Side-chain requirements of a minibinder against an Aeromonas DUF3080 protein

A tryptophan flanked by leucines marked one end of the largely helical site examined on this DUF3080 family protein from Aeromonas salmonicida. All structures were modeled, and the effects on binding are estimates that no experiment has tested.

Target sequence: MQRWQEAVASPDHVTASLPPLTDALESLYRSDALPRLLYSLPLATAWLNQISAQLEPLPITTLCPATDPQRQDRLRGAMTHYYARGLQPWLAQLDRQFRQISPSLTALFDNESPPALQAWQTSYASGLESRVWLDFRAATVRHAKAWQGVFLRCEAPAGKPPLLPKSG

Starting 64-residue binder: MDDEFDAIEDLARRIRRAADDDDDDDDYGPPPGASLYAAFMYAFHVGDLEVADRLLRLAERRAR

A model of the two together, with the target as the first chain:
Amino acid sequence: MQRWQEAVASPDHVTASLPPLTDALESLYRSDALPRLLYSLPLATAWLNQISAQLEPLPITTLCPATDPQRQDRLRGAMTHYYARGLQPWLAQLDRQFRQISPSLTALFDNESPPALQAWQTSYASGLESRVWLDFRAATVRHAKAWQGVFLRCEAPAGKPPLLPKSG
Amino acid sequence: MDDEFDAIEDLARRIRRAADDDDDDDDYGPPPGASLYAAFMYAFHVGDLEVADRLLRLAERRAR
């Protein structure tokens, strides 16, 4: 509100900002797309972190016990179908779309925003330093590392014990 | 400057069009299998392998 009033008073920057800014804001607010994008990043973050927290602490004796060799097939199936084929396309879509909109969203705000808008700006409209982005990026990296750790630990020395001495 | 504001309007239109073109506009929302993935991992975490196997077979059917 104040920014609008002071923008009206400024000649060149105000004129260039007002017509496209007003149209862009109206278009974004009439569309569900931006709210869905900005809601989905924290949602994906929460789900990735929840699943990572369940996977990360599992010991080798749970992940790949010698008494149940099918356990690794279940984990590989889940990684393939739930994570790689199910979730990753959605995560990639969120990543791509936020990168596309974040410069423009950042341009809607400046450093003179009121305190209530500053909190929103810090969360969503600080480019690739936005909290929603940083948390999302960290959760995606964490989750990929959680799976890498599973296969690394089960493939490492203990992951392939000589339980198949056999058959001569 | 005007290029950036034109880009905002164009991006908003593209996002709105993607949301309008599909009845599953919740494509920005989680895919249908996301909650099943969390359920699978919880079942696996607590050792309920029968439930985990059922959830895995559901995911395999969706991949087809």

That tryptophan, Trp90, lay against the loop following the binder's first helix. The binder's second helix ran past the target's Ile51 and Gln54, and its third past Arg74 and His81. Each design was compared with the working design, the best obtained so far. Below, edited residues belong to the binder and their contact partners to the target.

The first edit, Asp53→Glu, lengthened a third-helix residue that packed against Arg74 and formed a salt bridge with it. It was predicted to be neutral and was not kept. Glutamate preserved the bridge, suggesting that either acid could supply the charge.

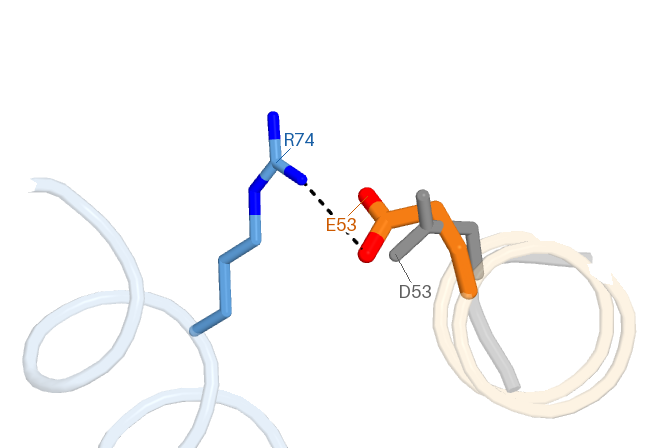
Asp53→Glu beside Arg74, with the old side chain gray, the new one orange and target residues blue. Dashes in these pictures mark polar contacts in a single prediction; the text goes by what most predictions agree on, which may be fewer bonds.

Met41→Phe replaced a second-helix residue nestled among Ile51, Gln54, Leu55 and Trp147. Predicted binding was weaker, and no reliable pose emerged. A rigid ring probably could not fit a space that flexible methionine could follow.

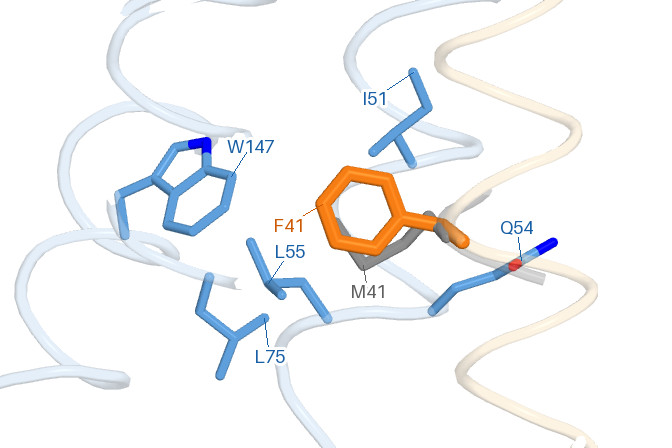
Met41→Phe among Ile51, Gln54, Leu55, Leu75 and Trp147.

Glu4→Ser altered a first-helix position that only grazed Ala107. Predicted binding was essentially unchanged, and the working design stood. Serine merely brushed Leu108, consistent with a peripheral position.

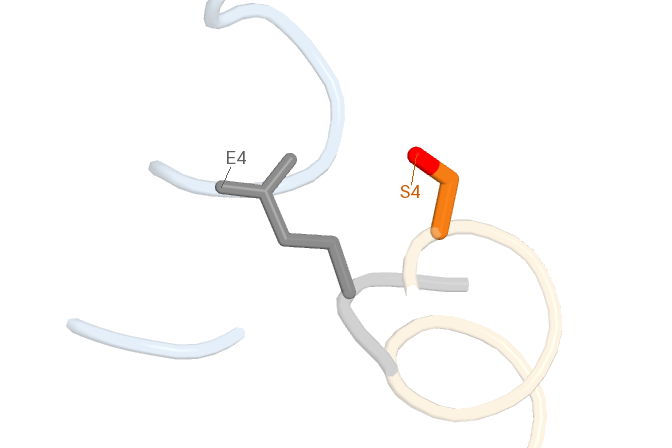
Glu4→Ser, with the old binder laid onto the new pose and no target residue near enough to draw.

Leu49→Phe enlarged a third-helix side chain resting on Arg71. The calculation favored it, and this became the working design. Phenylalanine reached Thr62 as well as Arg71, plausibly because its broad face covered more surface. The binder's Tyr28 also gained packing against Gln93 and Leu94.

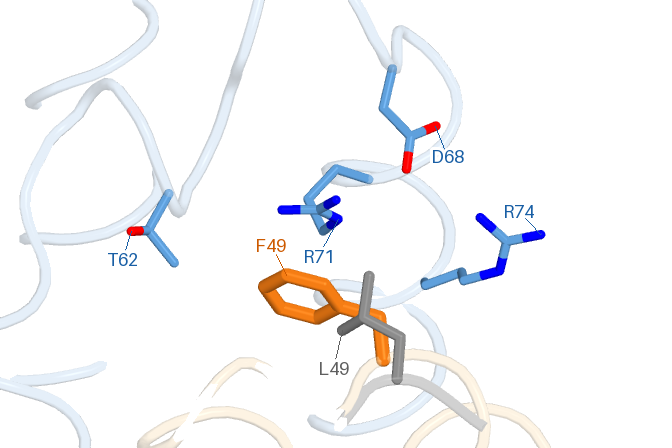
Leu49→Phe near Thr62, Asp68, Arg71 and Arg74.

Phe49→Lys then exchanged the ring lying on Thr62 and Arg71 for a charged chain. The design was predicted to bind far worse and could not be placed with confidence. Lost packing and repulsion from Arg71 were both likely causes.

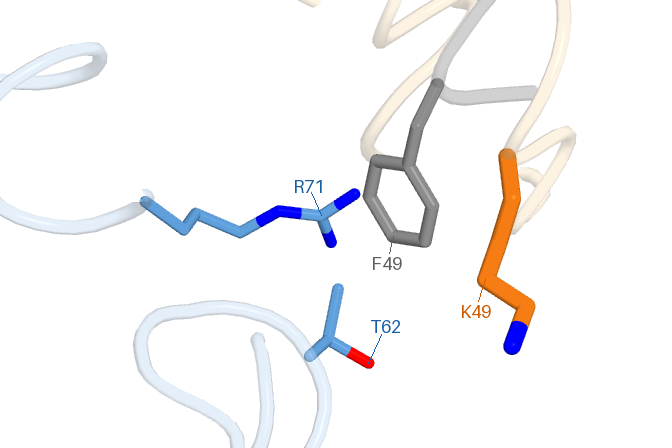
Phe49→Lys beside Thr62 and Arg71.

Asp23→Ala + Phe40→Tyr changed a loop residue without stable contacts and a second-helix ring packed against Ala78 and Tyr82. The pair was predicted to be beneficial and was carried forward. Ala23 stayed unengaged, Tyr40 kept the same partners, and the first helix lost some packing, so the contacts did not explain the gain.

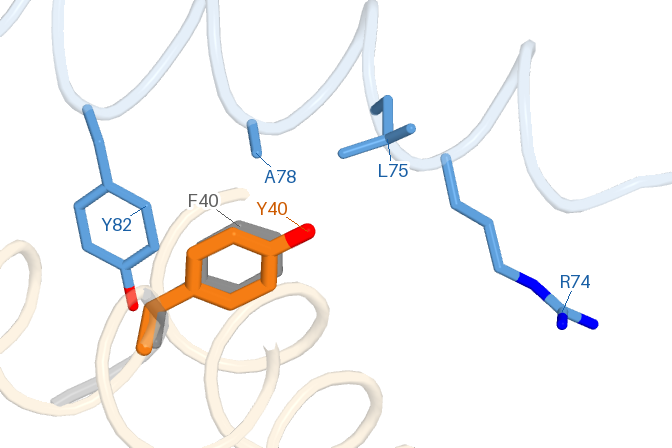
Phe40→Tyr with Arg74, Leu75, Ala78 and Tyr82.

In Glu4→Asn + Ala34→Asn, the old glutamate had skimmed Val14 and Thr15, while the alanine, in the second helix, lay against Trp47. The calculation strongly disfavored the design and gave no dependable pose. Since position 4 had tolerated serine, a polar amide against Trp47 was the likelier problem.

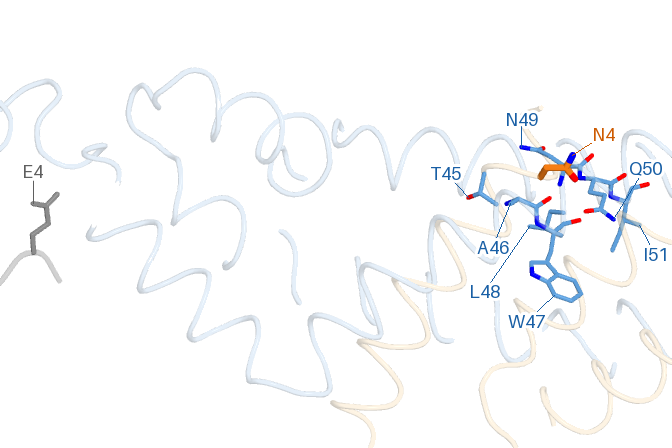
Glu4→Asn, with the variant laid onto the earlier design's pose near the target segment from Thr45 to Ile51.

Phe5→Asp + Gly33→Ser replaced a first-helix ring touching the target's Asp23 and a second-helix glycine just within reach of Tyr82. Predicted binding was stronger, and both edits were retained. Asp5 had no lasting partner, and Ser33 only brushed Tyr82 and Gly86. Serine may have steadied the start of its helix, but the contacts offered no clear explanation.

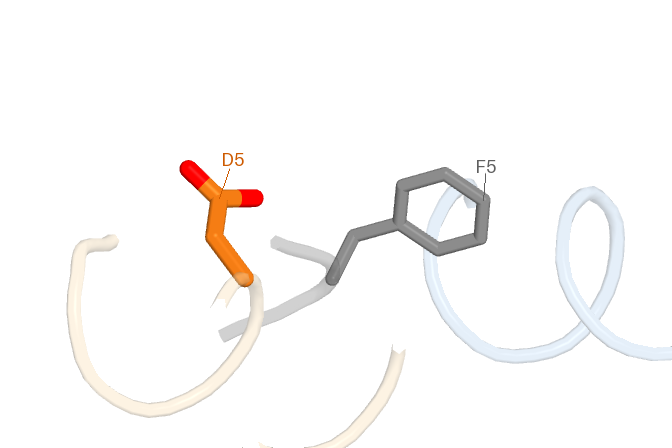
Phe5→Asp, with the old binder laid onto the new pose and no target residue within drawing range.

The next design was Asp27→Glu + Tyr28→Phe + Ala34→Leu. In the loop, Asp27 had grazed Gln93, while Tyr28 packed against Arg36, Leu37, Leu94 and Gln97 and hydrogen-bonded to the last; Ala34 rested on Trp47. This combination was predicted to bind better and became the working design. In a shifted pose, Glu27 remained marginal. Phe28 gave up the Gln97 hydrogen bond but added Ala33 and Gln93, keeping its backbone bonds to Ser40 and Trp90. Leu34 spanned Trp47 and Trp90. Fuller nonpolar packing probably helped, although no edit was isolated.

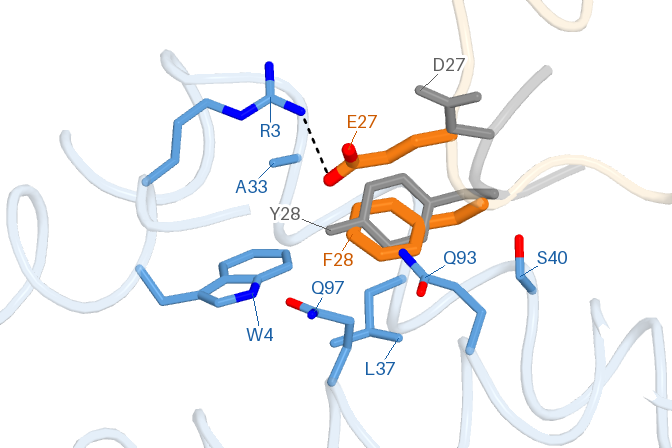
Tyr28→Phe and Asp27→Glu, with target residues including Ala33, Leu37, Ser40, Gln93 and Gln97.

Leu36→Phe + Leu56→Ala altered a second-helix leucine on Tyr82 and a third-helix leucine covering Arg74, Gly77 and Ala78. The pair was predicted to be deleterious and was dropped. Phe36 still met Tyr82, but Ala56 scarcely reached Arg74, suggesting that a larger side chain was needed over the small Gly77 and Ala78.

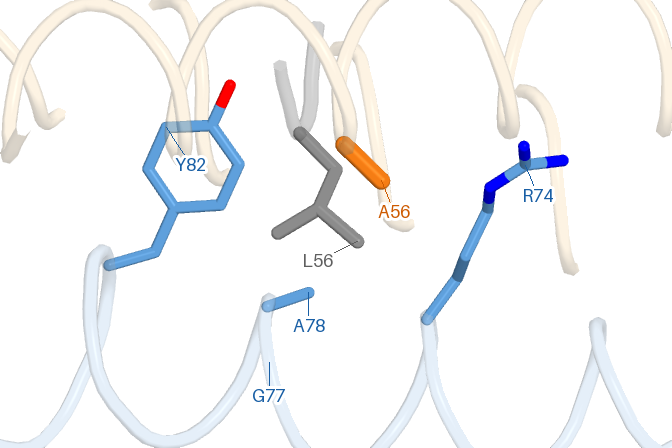
Leu56→Ala facing Arg74, Gly77, Ala78 and Tyr82.

Tyr37→Ile + Ala63→Asp involved a second-helix tyrosine that packed among Ile51, Tyr82, Tyr83, Leu87 and His143 and hydrogen-bonded to His143 and Trp147. Ala63, near the binder's end, made a backbone hydrogen bond to Arg85. Predicted binding was much weaker, with no trustworthy pose. Isoleucine lacked tyrosine's reach and hydroxyl, a plausible cause, though the edits were not separated.

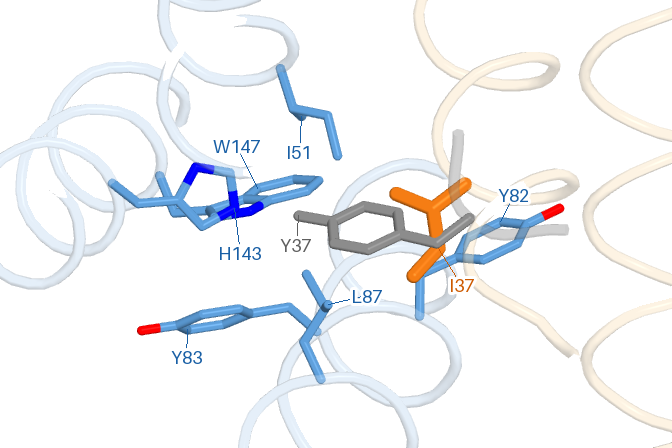
Tyr37→Ile among Ile51, Tyr82, Tyr83, Leu87, His143 and Trp147.

Tyr37→Asp + Ala63→Ser revisited the same pocket and the same Arg85 contact. This too was heavily disfavored by the calculation, and the pose was uncertain. Aspartate would have put a short, charged group in largely nonpolar surroundings, which was probably costly.

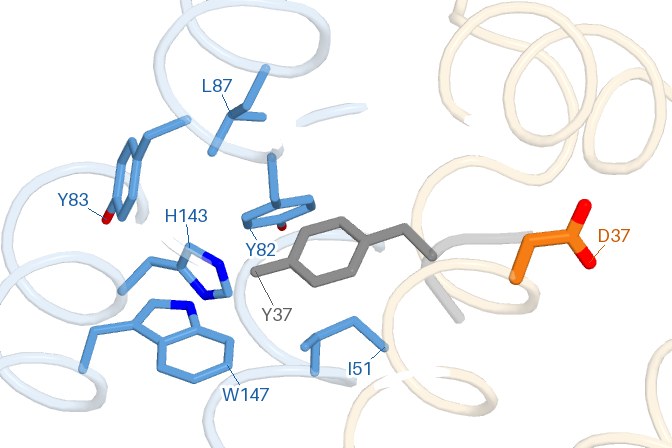
Tyr37→Asp in the pocket of Ile51, Tyr82, Tyr83, Leu87, His143 and Trp147.

Phe28→Ala + His45→Phe changed the loop ring lying between Leu37 and Leu94 and a second-helix histidine that packed on Gln54 and hydrogen-bonded to its backbone. The design was predicted to bind far worse. Phe45 touched Gln54 and Leu58 without that bond, while Ala28 only grazed Arg36. The pose shifted, and the binder's Gly29 lost its backbone bond to Trp90, suggesting that the ring had anchored the loop.

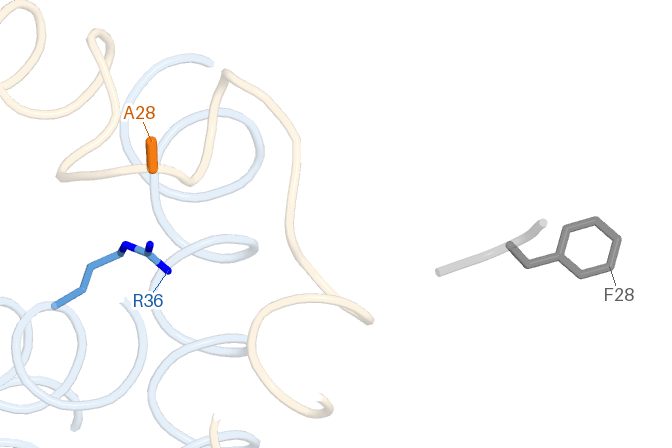
Phe28→Ala near Arg36, with the old binder laid onto the new pose.

Phe28→Tyr + His45→Pro + Asp53→Glu combined edits at that loop ring, the Gln54 contact and the Arg74 salt bridge. They were predicted to be strongly deleterious, and no convincing pose resulted. Tyr28 and Glu53 had each been tolerated earlier, so suspicion fell on proline, which could distort the helix and could not donate histidine's hydrogen bond.

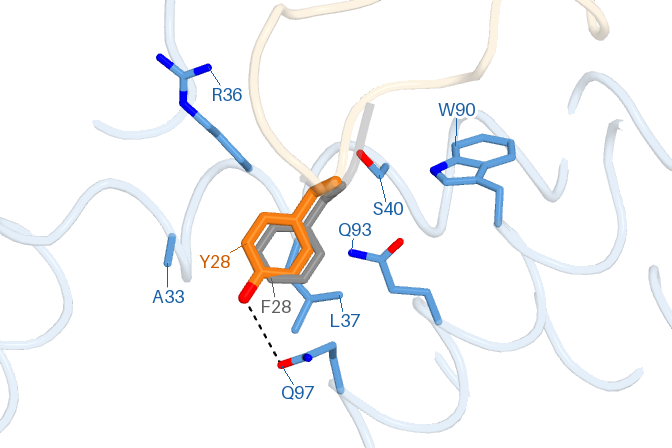
Phe28→Tyr with Ala33, Arg36, Leu37, Ser40, Trp90, Gln93 and Gln97.

Glu27→Ala + Pro31→Lys edited two loop residues, the first lightly touching Gln93 and the second packed against Leu87 and Trp90. Predicted binding was weaker. Ala27 brushed Arg36 and Lys31 kept only Trp90, while the pose moved and the loop's backbone bonds to Ser40 and Trp90 disappeared. Proline's rigidity may have held the loop in register.

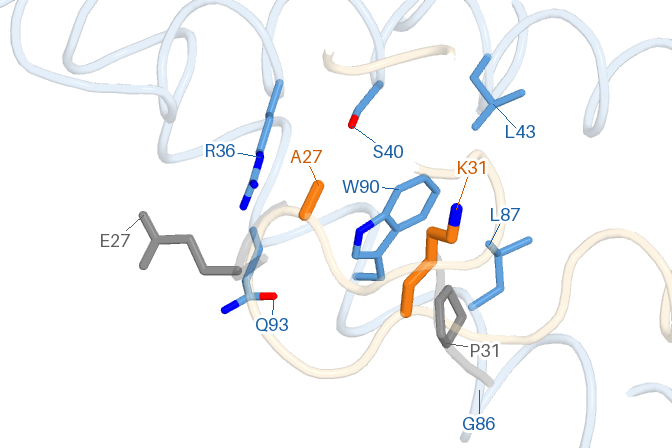
Pro31→Lys and Glu27→Ala near Arg36, Ser40, Leu87, Trp90 and Gln93.

Tyr37→His + Phe44→Val shrank the tyrosine bonded to His143 and Trp147 and a second-helix ring packed against Leu58, Arg71 and Leu75. The calculation sharply disfavored the pair and settled on no reliable pose. Histidine was probably too short to reproduce tyrosine's bonds, and valine may have left a gap of its own.

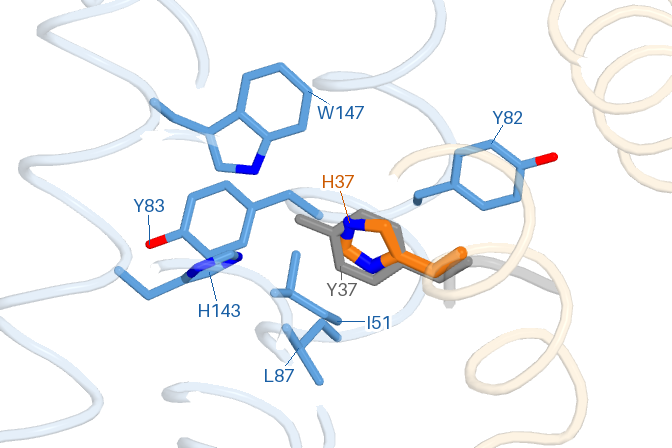
Tyr37→His surrounded by Ile51, Tyr82, Tyr83, Leu87, His143 and Trp147.

Tyr37→Asn + Tyr40→Phe changed the pocket tyrosine and its neighbor on Ala78 and Tyr82. The design was predicted to bind much worse, again without a credible pose. Phe40 had served in earlier working designs, which pointed to position 37, where asparagine, like the other replacements, lacked a long aromatic side chain ending in a hydroxyl.

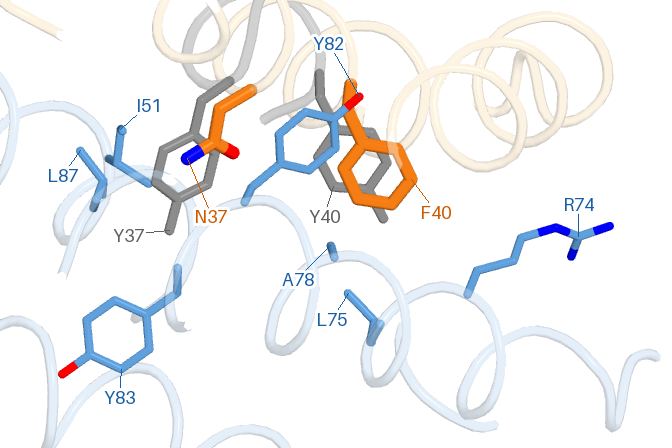
Tyr37→Asn and Tyr40→Phe with Ile51, Arg74, Leu75, Ala78, Tyr82, Tyr83 and Leu87.

His45→Arg + Ala63→Asp replaced the histidine bonded to the Gln54 backbone and the alanine whose backbone met Arg85. The pair was predicted to be beneficial and was adopted. In a shifted pose, Arg45 hydrogen-bonded to Gln54 and packed along Gln54, Pro57 and Leu58, although the binder's Tyr42 lost its hold on Gln54. Asp63 hydrogen-bonded to His81 and lay against His81 and Arg85. Either edit could have helped by extending the interface. The tolerance of Asp63 here further implicated Ile37 in the earlier pairing.

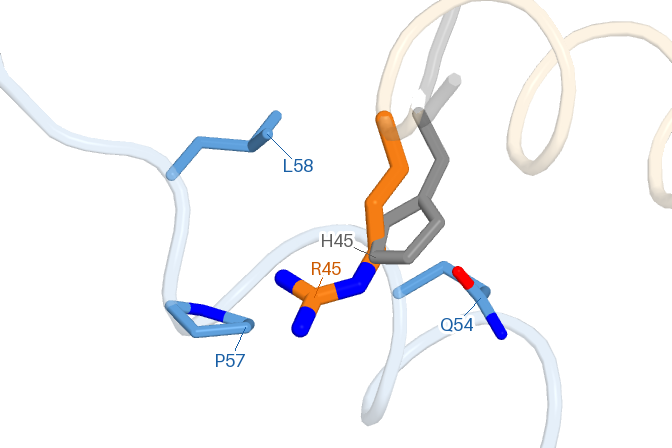
His45→Arg alongside Gln54, Pro57 and Leu58.

This last design was the best overall, with a confidently modeled interface and far stronger predicted binding than the starting binder.

Final sequence: MDDEDDAIEDLARRIRRAADDDADDDEFGPPPSLSLYAAYMYAFRVGDFEVADRLLRLAERRDR

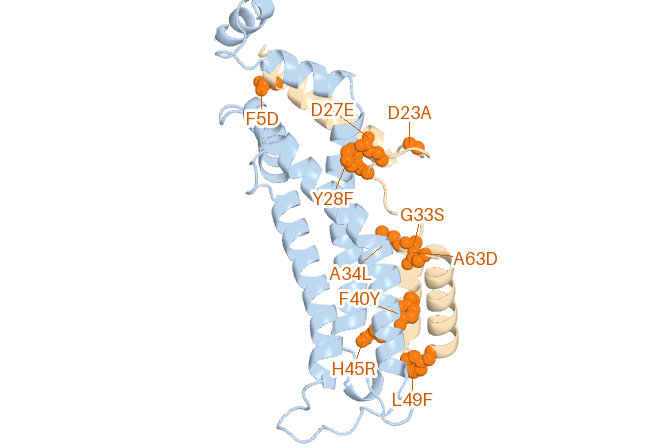
The final complex, with the target pale blue, the binder pale orange and side chains that differ from the start as orange spheres.

The predictions favored a nonpolar core on the binder's second helix, with Tyr37 reaching the target's His143 and Trp147, flexible Met41 beside it, and aromatic rings at 40 and 44. In the binder's loop, they favored an aromatic residue at 28 and proline at 31, preserving backbone bonds to the target's Ser40 and Trp90. Leu34 suited the target's two tryptophans at that end, Phe49 its Thr62 and Arg71, and Leu56 its Gly77 and Ala78. Polar binder residues fitted the rim: either acid at 53 for Arg74, Arg45 for Gln54 and Asp63 for His81.

The calculation disfavored a ring at binder position 41 and lysine at 49, along with designs that replaced Tyr37 or Pro31, shrank residues 28, 44 or 56, or placed asparagine at 34 or proline at 45. Only the preferences at 41, 49 and 53 among these were isolated by single edits; the rest were inferred from combinations and modeled contacts.